A histidine on a surface loop, just ahead of a strand bearing two acidic side chains, marks the site where this antibody Fv meets its target, an organomercurial lyase from Actinomycetes. All structures and outcomes here are a model's predictions, unverified by measurement.

Target sequence: MQITVLTVPGCPNAPLARQRVTAALAGRHAEVDLVEVHDQAQAVEFGMTGSPTILLDGVDPLADEGAVPSVSCRLYRDEDGAVAGAPSVAALREALGGSGRPEQVAPGD

Starting binder: VH: EVQLVQSGAEVKKPGESLKISCKGSGYNFDDSHIGWVRQMPGKGLEWMGDIYTGLGTTTYSEKFKVQVTISADKSISTAYLQWSSLKASDTAMYYCARIGDPYGEDQSPIFDYWGQGTLVTVSS VL: DIVMTQTPLSLSVTPGQPASISCRSSQSLQNIIGINKLHWYLQKPGQSPQLLIYKASNRASGVPDRFSGSGSGTDFTLKISRVEAEDVGVYYCSQSFELPPTFGQGTKVEIK

The predicted pose of the binder on its target:
Amino acid sequence: MQITVLTVPGCPNAPLARQRVTAALAGRHAEVDLVEVHDQAQAVEFGMTGSPTILLDGVDPLADEGAVPSVSCRLYRDEDGAVAGAPSVAALREALGGSGRPEQVAPGD
Amino acid sequence: EVQLVQSGAEVKKPGESLKISCKGSGYNFDDSHIGWVRQMPGKGLEWMGDIYTGLGTTTYSEKFKVQVTISADKSISTAYLQWSSLKASDTAMYYCARIGDPYGEDQSPIFDYWGQGTLVTVSS
Amino acid sequence: DIVMTQTPLSLSVTPGQPASISCRSSQSLQNIIGINKLHWYLQKPGQSPQLLIYKASNRASGVPDRFSGSGSGTDFTLKISRVEAEDVGVYYCSQSFELPPTFGQGTKVEIK
């Protein structure tokens, strides 16, 4: 699984986005690439629709209808209506869920 | 300095159980994956599976998932590879390796530090 | 599973001469932003493997600059500009593009 976190330079929400991706993975394997997007042409090329954008295997699972490539700030609303600068862990887990359940061994069996 | 130290060589008979260990030091053990890699005599390298030591999340090769159990005890910075019933075909060198990313975020298997290996010999 | 094919499987080199090892993958290892998930390891005689090159062209810490990696997509090359006695061993390419990670068959490098 290839995960790309697209941000503008100095994006204040880049640490939050990174933290939430790591939490959603819960120890599952992924290449997580942090990519700075410096201008509108790169936003078009990489598919950033505001900073931060999270791509799973090249696809934005949280794309709003009609979203266009942009270097502007992007805000996310969670299931409780709260607004943040990155997708919630729950939203990221749902996006990962078709490919993303960690395999675990029960202790003491 | 990052080090992975494995338990010593084992000579076993078919049907016996075995648990081999890999102790990590010189880094934050809880923030990484430890993988297990098999090298059969005269053969190449095969990934068996790994564990994210902070949460105990395991990922197995389909080939090995019913044959071995991977576990960790983070209180003593140690990962384990375990068989409930060894076969002669399990005779191999077994390496543990840290899955590391020089940039700190890549969780896919790049094996940056390796243990010294544990030779397991299974014969009647 | 992604199949990794190395050529040659064995290489005998005069000390101080260059060596080149090819690795081909059954599918592209390049992600959408151009990063190639291809790595090189050396297993010296009697030792565990050690990481040499990661993401096609980046030398791991402590690896001499006579080692270089190149290539993209499905075709990759490891070059040793001047082979030294300490470079003998088996060289493996590996991919981390998808699970399971897979290795090439290995290339044994010897001094003649």

Binder residues are labelled VH or VL and numbered sequentially along each chain; unlabelled residues are the target's. Initially, VH surrounds the loop from Ala26 to His29 and reaches the helical Arg18, while VL covers the strand carrying Glu31 and Asp33. Each variant is built on, and compared with, the parent sequence, meaning the best design so far.

VL K55Y replaces a CDR-L2 lysine that only grazes Asp33. The edit likely makes the Fv a looser binder. No reliable pose emerges, but even a lightly engaged lysine may supply useful positive charge beside an acidic strand.

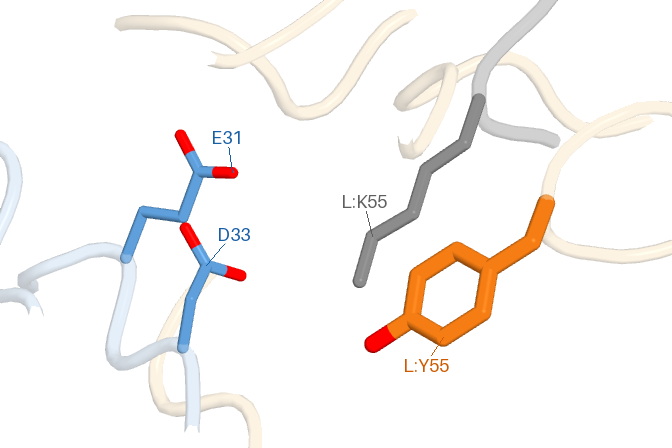
VL K55Y near Glu31 and Asp33, with the old side chain gray, the new one orange and target residues blue. Each close-up shows one of several predicted models, with close polar atoms joined by dashes; a bond that most other predictions lack is treated as absent in the text.

VH L55E puts an acid where a CDR-H2 leucine rests against Ala26. If this edit is made, binding is likely to be poorer. The glutamate cannot be placed with confidence; presumably its charge finds little reward against alanine's nonpolar surface.

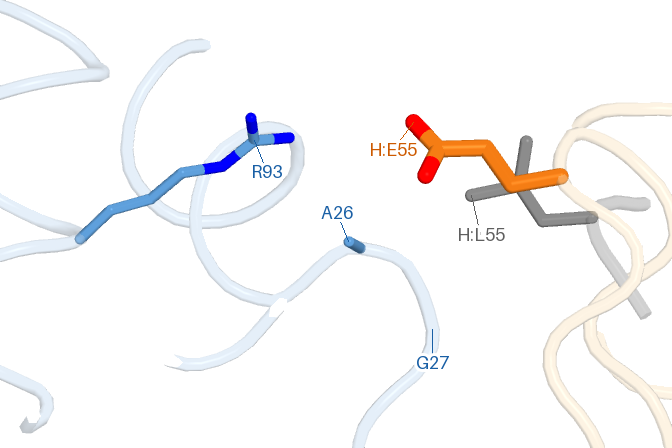
VH L55E with Ala26, Gly27 and Arg93.

VH D50G, VH E105H and VL L99F come together. VH Asp50 hydrogen-bonds to His29, VL Leu99 leans on that histidine, and VH Glu105 forms a salt bridge with Arg18 while touching Leu34. Predicted binding deteriorates sharply. The geometry is uncertain, though removing two acids that have specific partners is a plausible cause.

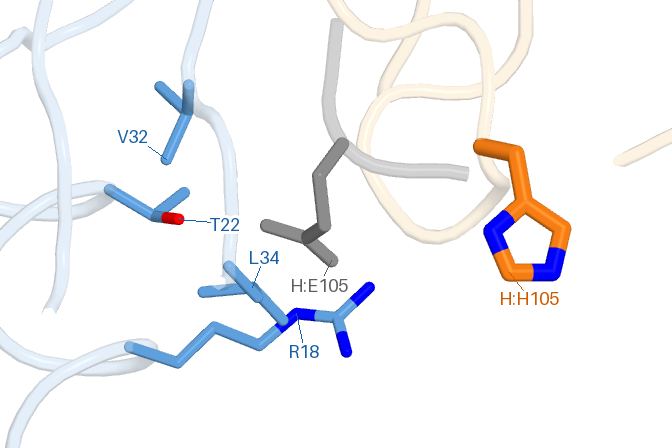
VH E105H, overlaid on the parent pose, with Arg18, Thr22, Val32 and Leu34.

VH I99N and VL I32Y replace two isoleucines, the first just brushing His29 and the second lying against Gly58. The pair likely loosens binding. Without a dependable pose, the contacts cannot say which edit is responsible.

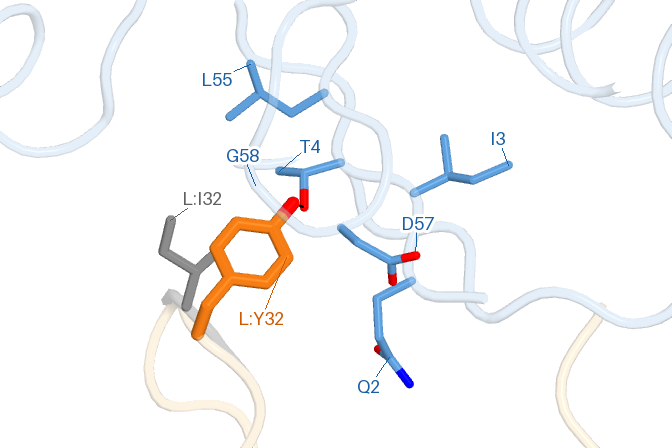
VL I32Y near Thr4, Leu55 and Gly58.

VH E105A, VH Q107Y and VL S96R alter the acid paired with Arg18, a glutamine whose backbone bonds to His29 and Ala30, and a serine at the edge of Glu31. With these edits, binding is likely to be much poorer. The new contacts are unresolved, but alanine cannot keep the salt bridge, and arginine may be too bulky for the serine's place.

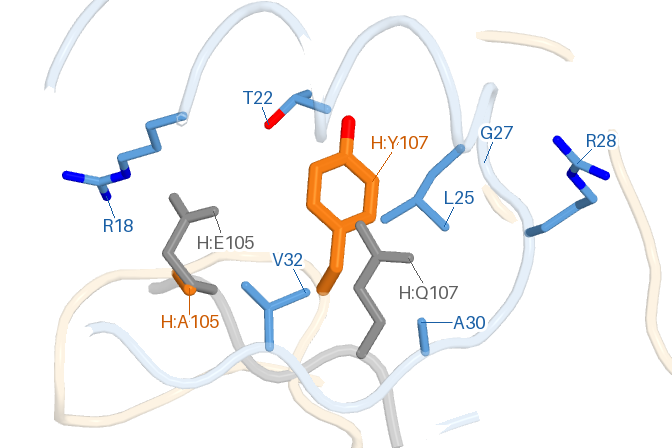
VH Q107Y and VH E105A with Arg18, Ala30 and Val32.

VH D50M and VH D106S remove the aspartate bonded to His29 and another that skims Ala30, Glu31 and Val32. Modelled binding falls steeply. No trustworthy pose results, though methionine's inability to replace the carboxylate's hydrogen bond is a reasonable suspect.

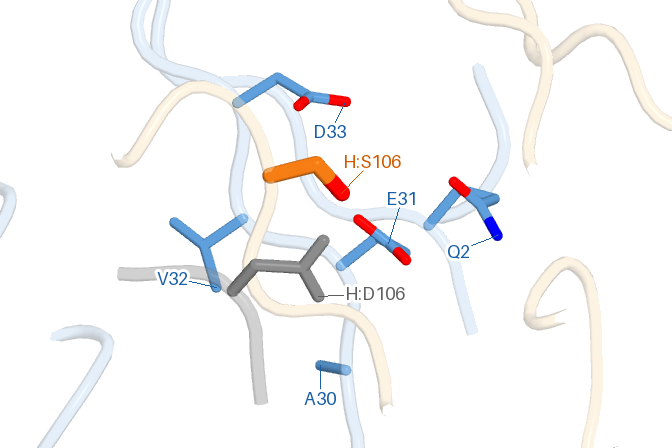
VH D106S, overlaid on the parent pose, beside Ala30, Glu31 and Val32.

VH E105P and VL K37L change the partner of Arg18 and a lysine that touches Glu31 and pairs with Asp33. They likely make a far looser binder. The structure is uncertain, but neither replacement can form a salt bridge, and proline may also distort CDR-H3.

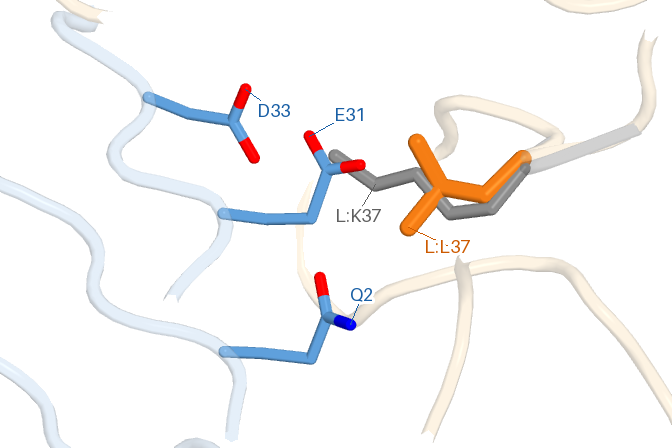
VL K37L, overlaid on the parent pose, with Gln2, Glu31 and Asp33.

VH D106Y and VL F97Y replace the aspartate skimming Ala30 to Val32 and a phenylalanine with no lasting target contact. If both are made, binding is likely to be comparable. VH Tyr106 meets Arg18 and Val32, and the VL Tyr97 backbone bonds to Gln2. However, two CDR-H3 backbone bonds to Ala30 disappear and VH His33 leaves His29, so gains and losses may cancel. Neither edit is kept.

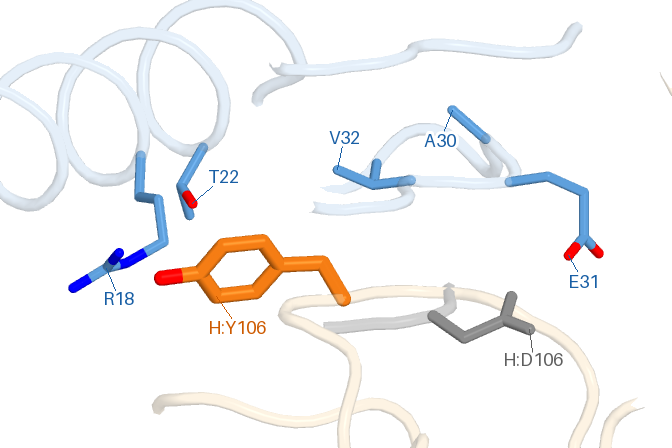
VH D106Y with Arg18, Ala30 and Val32.

VH T59N and VL I32Q put amides in place of side chains that sit against His29 and Gly58, respectively. Computed binding weakens. Neither amide can be placed reliably; both spots may prefer some nonpolar surface. The starting design remains the parent sequence.

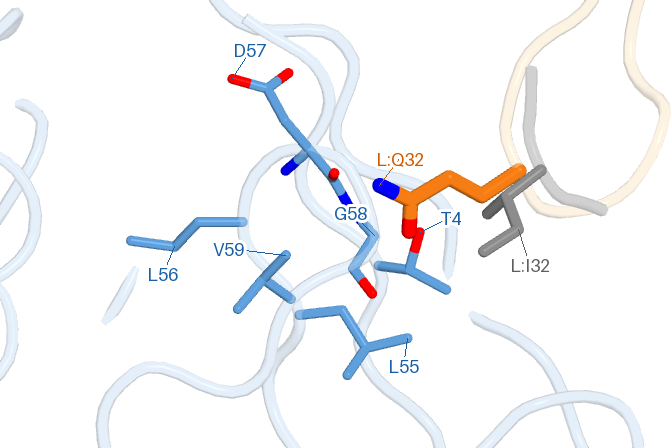
VL I32Q, overlaid on the parent pose, near Thr4, Leu55 and Gly58.

VL I33V trims one carbon from a CDR-L1 isoleucine touching Thr4, Asp33 and Val35. This likely makes the Fv a tighter binder. Valine keeps Thr4 and Val35 and trades Asp33 for Phe46 as the pose shifts. VL Lys37 gains a hydrogen bond to Gln2, while VH His33 loses its packing against the loop and VH Gln107 its bond to His29. The smaller side chain may let VL settle more comfortably on the strands. The edit is carried forward.

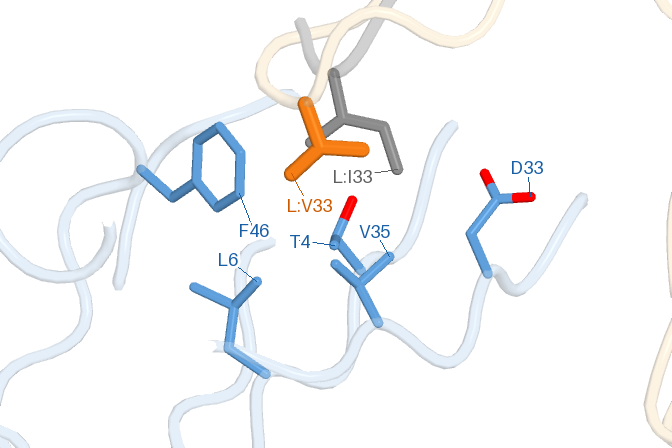
VL I33V among Thr4, Asp33, Val35 and Phe46.

VH Y103F, VH Q107Y and VH P109T all lie in CDR-H3. In the parent sequence, the tyrosine grazes Arg18 and Thr22, the glutamine now only brushes Val32, and the proline rests on His29 and Glu31. With all three edits, binding is likely to be better. VH Phe103 makes no steady contact, but VH Tyr107 lies against Val32 and bonds to it backbone to backbone. VH Thr109 hydrogen-bonds to His29 and Glu31, offering a hydroxyl and a backbone NH that proline lacks. These bonds plausibly outweigh a new close approach between VH Asp106 and the like-charged Asp33, although no single edit can be credited. All three join the parent sequence.

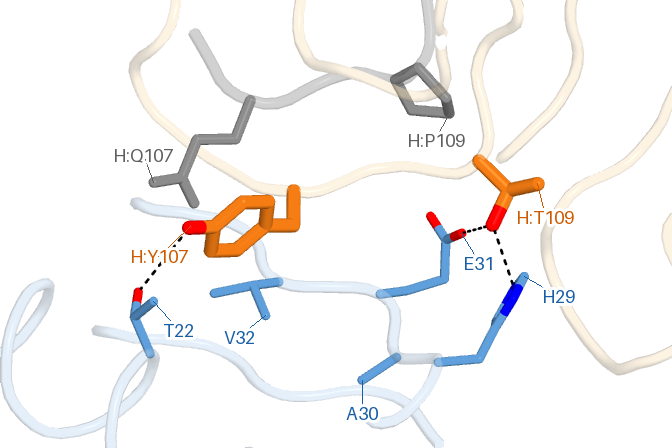
VH Q107Y and VH P109T with His29, Glu31 and Val32.

VH Y107F removes the hydroxyl from the tyrosine lying against Val32. Predicted binding remains comparable. Phenylalanine retains both the packing and the backbone bond, suggesting that the hydroxyl adds little. The parent sequence keeps its tyrosine.

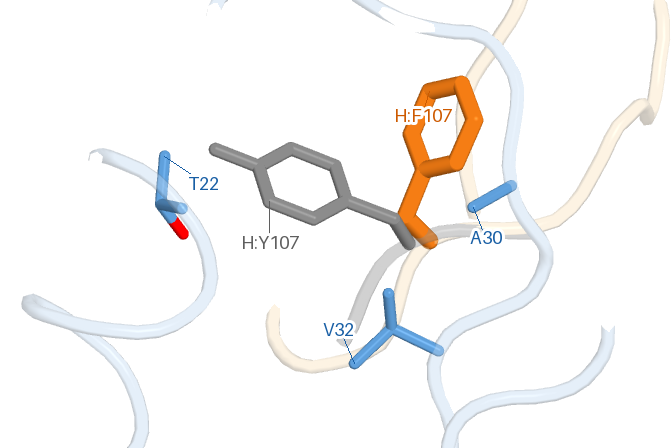
VH Y107F with Thr22, Ala30 and Val32.

VH D50Y, VL L99S and VL P100Q change the aspartate and leucine that hold His29, plus a proline without steady target contact. Together they likely loosen binding greatly. VH Tyr50 touches His29 without the hydrogen bond, VL Ser99 hardly reaches it, and VL Gln100 stays unengaged. VH Thr59 also loses His29, and the Arg18 salt bridge breaks. Disturbing the histidine's surroundings probably accounts for much of the loss.

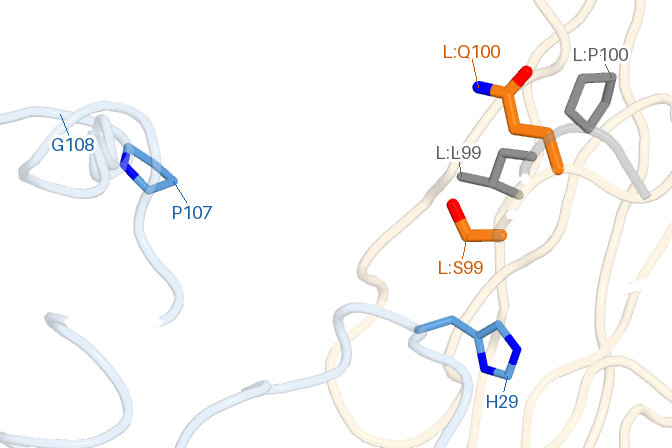
VL L99S and VL P100Q with the target's His29, Pro107 and Gly108.

VH Y107Q restores glutamine at the position against Val32, and VL I32F enlarges the isoleucine touching Gly58. If both are made, stronger binding is expected. VH Gln107 preserves the Val32 contacts, while VL Phe32 spreads across Thr4, Leu55 and Gly58. New hydrogen bonds link the VH Glu105 backbone to Arg18 and VL Asn31 to Gln2. The broader packing may help, but aromatic character is no guarantee: tyrosine at VL 32 appeared in a variant predicted to bind less well, with a different parent and companion edit. Both new edits are kept.

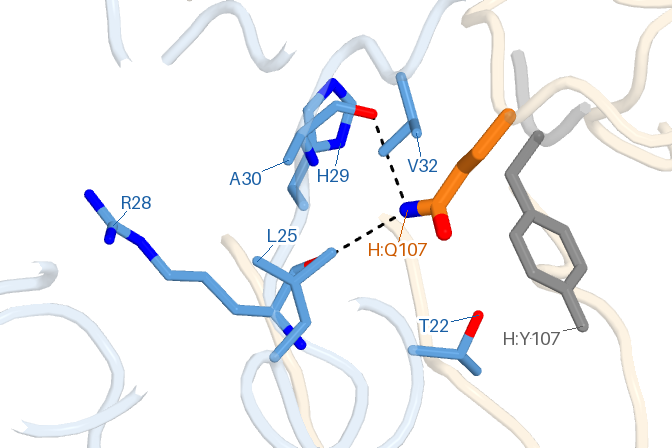
VH Y107Q with Leu25, His29, Ala30 and Val32.

VH Q107A, VL K37Y and VL F97L replace the glutamine on Val32, the lysine now bridging Glu31 and Asp33, and a phenylalanine now engaging Gln2. Modelled binding deteriorates severely. In a shifted pose, VH Ala107 loses the backbone bond and VL Leu97 retains only packing with Gln2. VL Tyr37 hydrogen-bonds to Asp33 but cannot balance the two negative charges. Fresh contacts from VH Pro102 and VH Phe103 apparently fail to compensate.

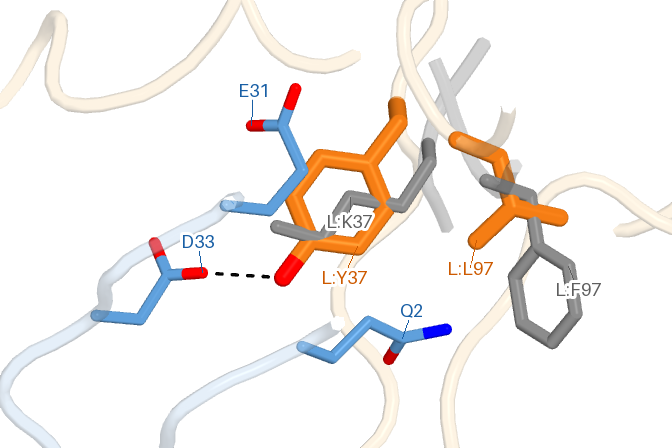
VL K37Y and VL F97L with Gln2, Glu31 and Asp33.

VH T58N and VL S96D change a threonine with no stable contact and a serine that now hydrogen-bonds to Glu31. They likely make a much looser binder. VH Asn58 remains unengaged, whereas VL Asp96 sets its negative charge against Glu31. Repulsion probably drives the accompanying shift, in which VH Gln107 loses Val32.

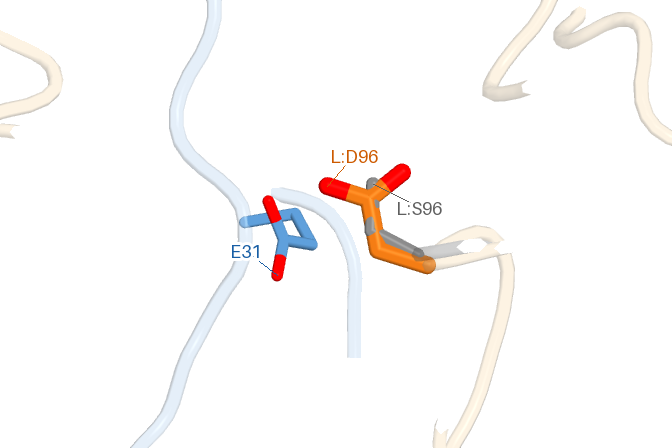
VL S96D beside Glu31.

The best design overall carries VH Y103F, VH P109T, VL I32F and VL I33V. It has a confidently modelled interface and is predicted to bind far better than the start.

Final binder: VH: EVQLVQSGAEVKKPGESLKISCKGSGYNFDDSHIGWVRQMPGKGLEWMGDIYTGLGTTTYSEKFKVQVTISADKSISTAYLQWSSLKASDTAMYYCARIGDPFGEDQSTIFDYWGQGTLVTVSS VL: DIVMTQTPLSLSVTPGQPASISCRSSQSLQNFVGINKLHWYLQKPGQSPQLLIYKASNRASGVPDRFSGSGSGTDFTLKISRVEAEDVGVYYCSQSFELPPTFGQGTKVEIK

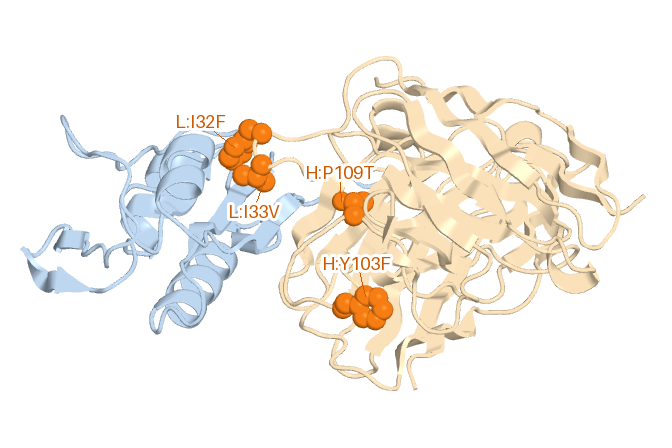
The final complex, with the target pale blue, the binder pale orange and side chains that differ from the start as orange spheres.

For this target, the predictions favor enclosing His29 with hydrogen-bonding side chains, VH Asp50 and VH Thr109, backed by packing from VH Thr59 and VL Leu99. They favor complementary charge, with VH Glu105 facing Arg18, lysines at VL 37 and VL 55 along the acidic strand, and a small neutral donor at VL 96. Nonpolar contacts suit the edges: leucine at VH 55, valine at VL 33 and, in this setting, phenylalanine at VL 32. VH 107 can keep its backbone bond to Val32 as glutamine, tyrosine or phenylalanine. Although much of the evidence comes from combined edits, the predictions argue against removing salt bridges, dismantling the contacts around His29, or placing an acid against Ala26 or Glu31.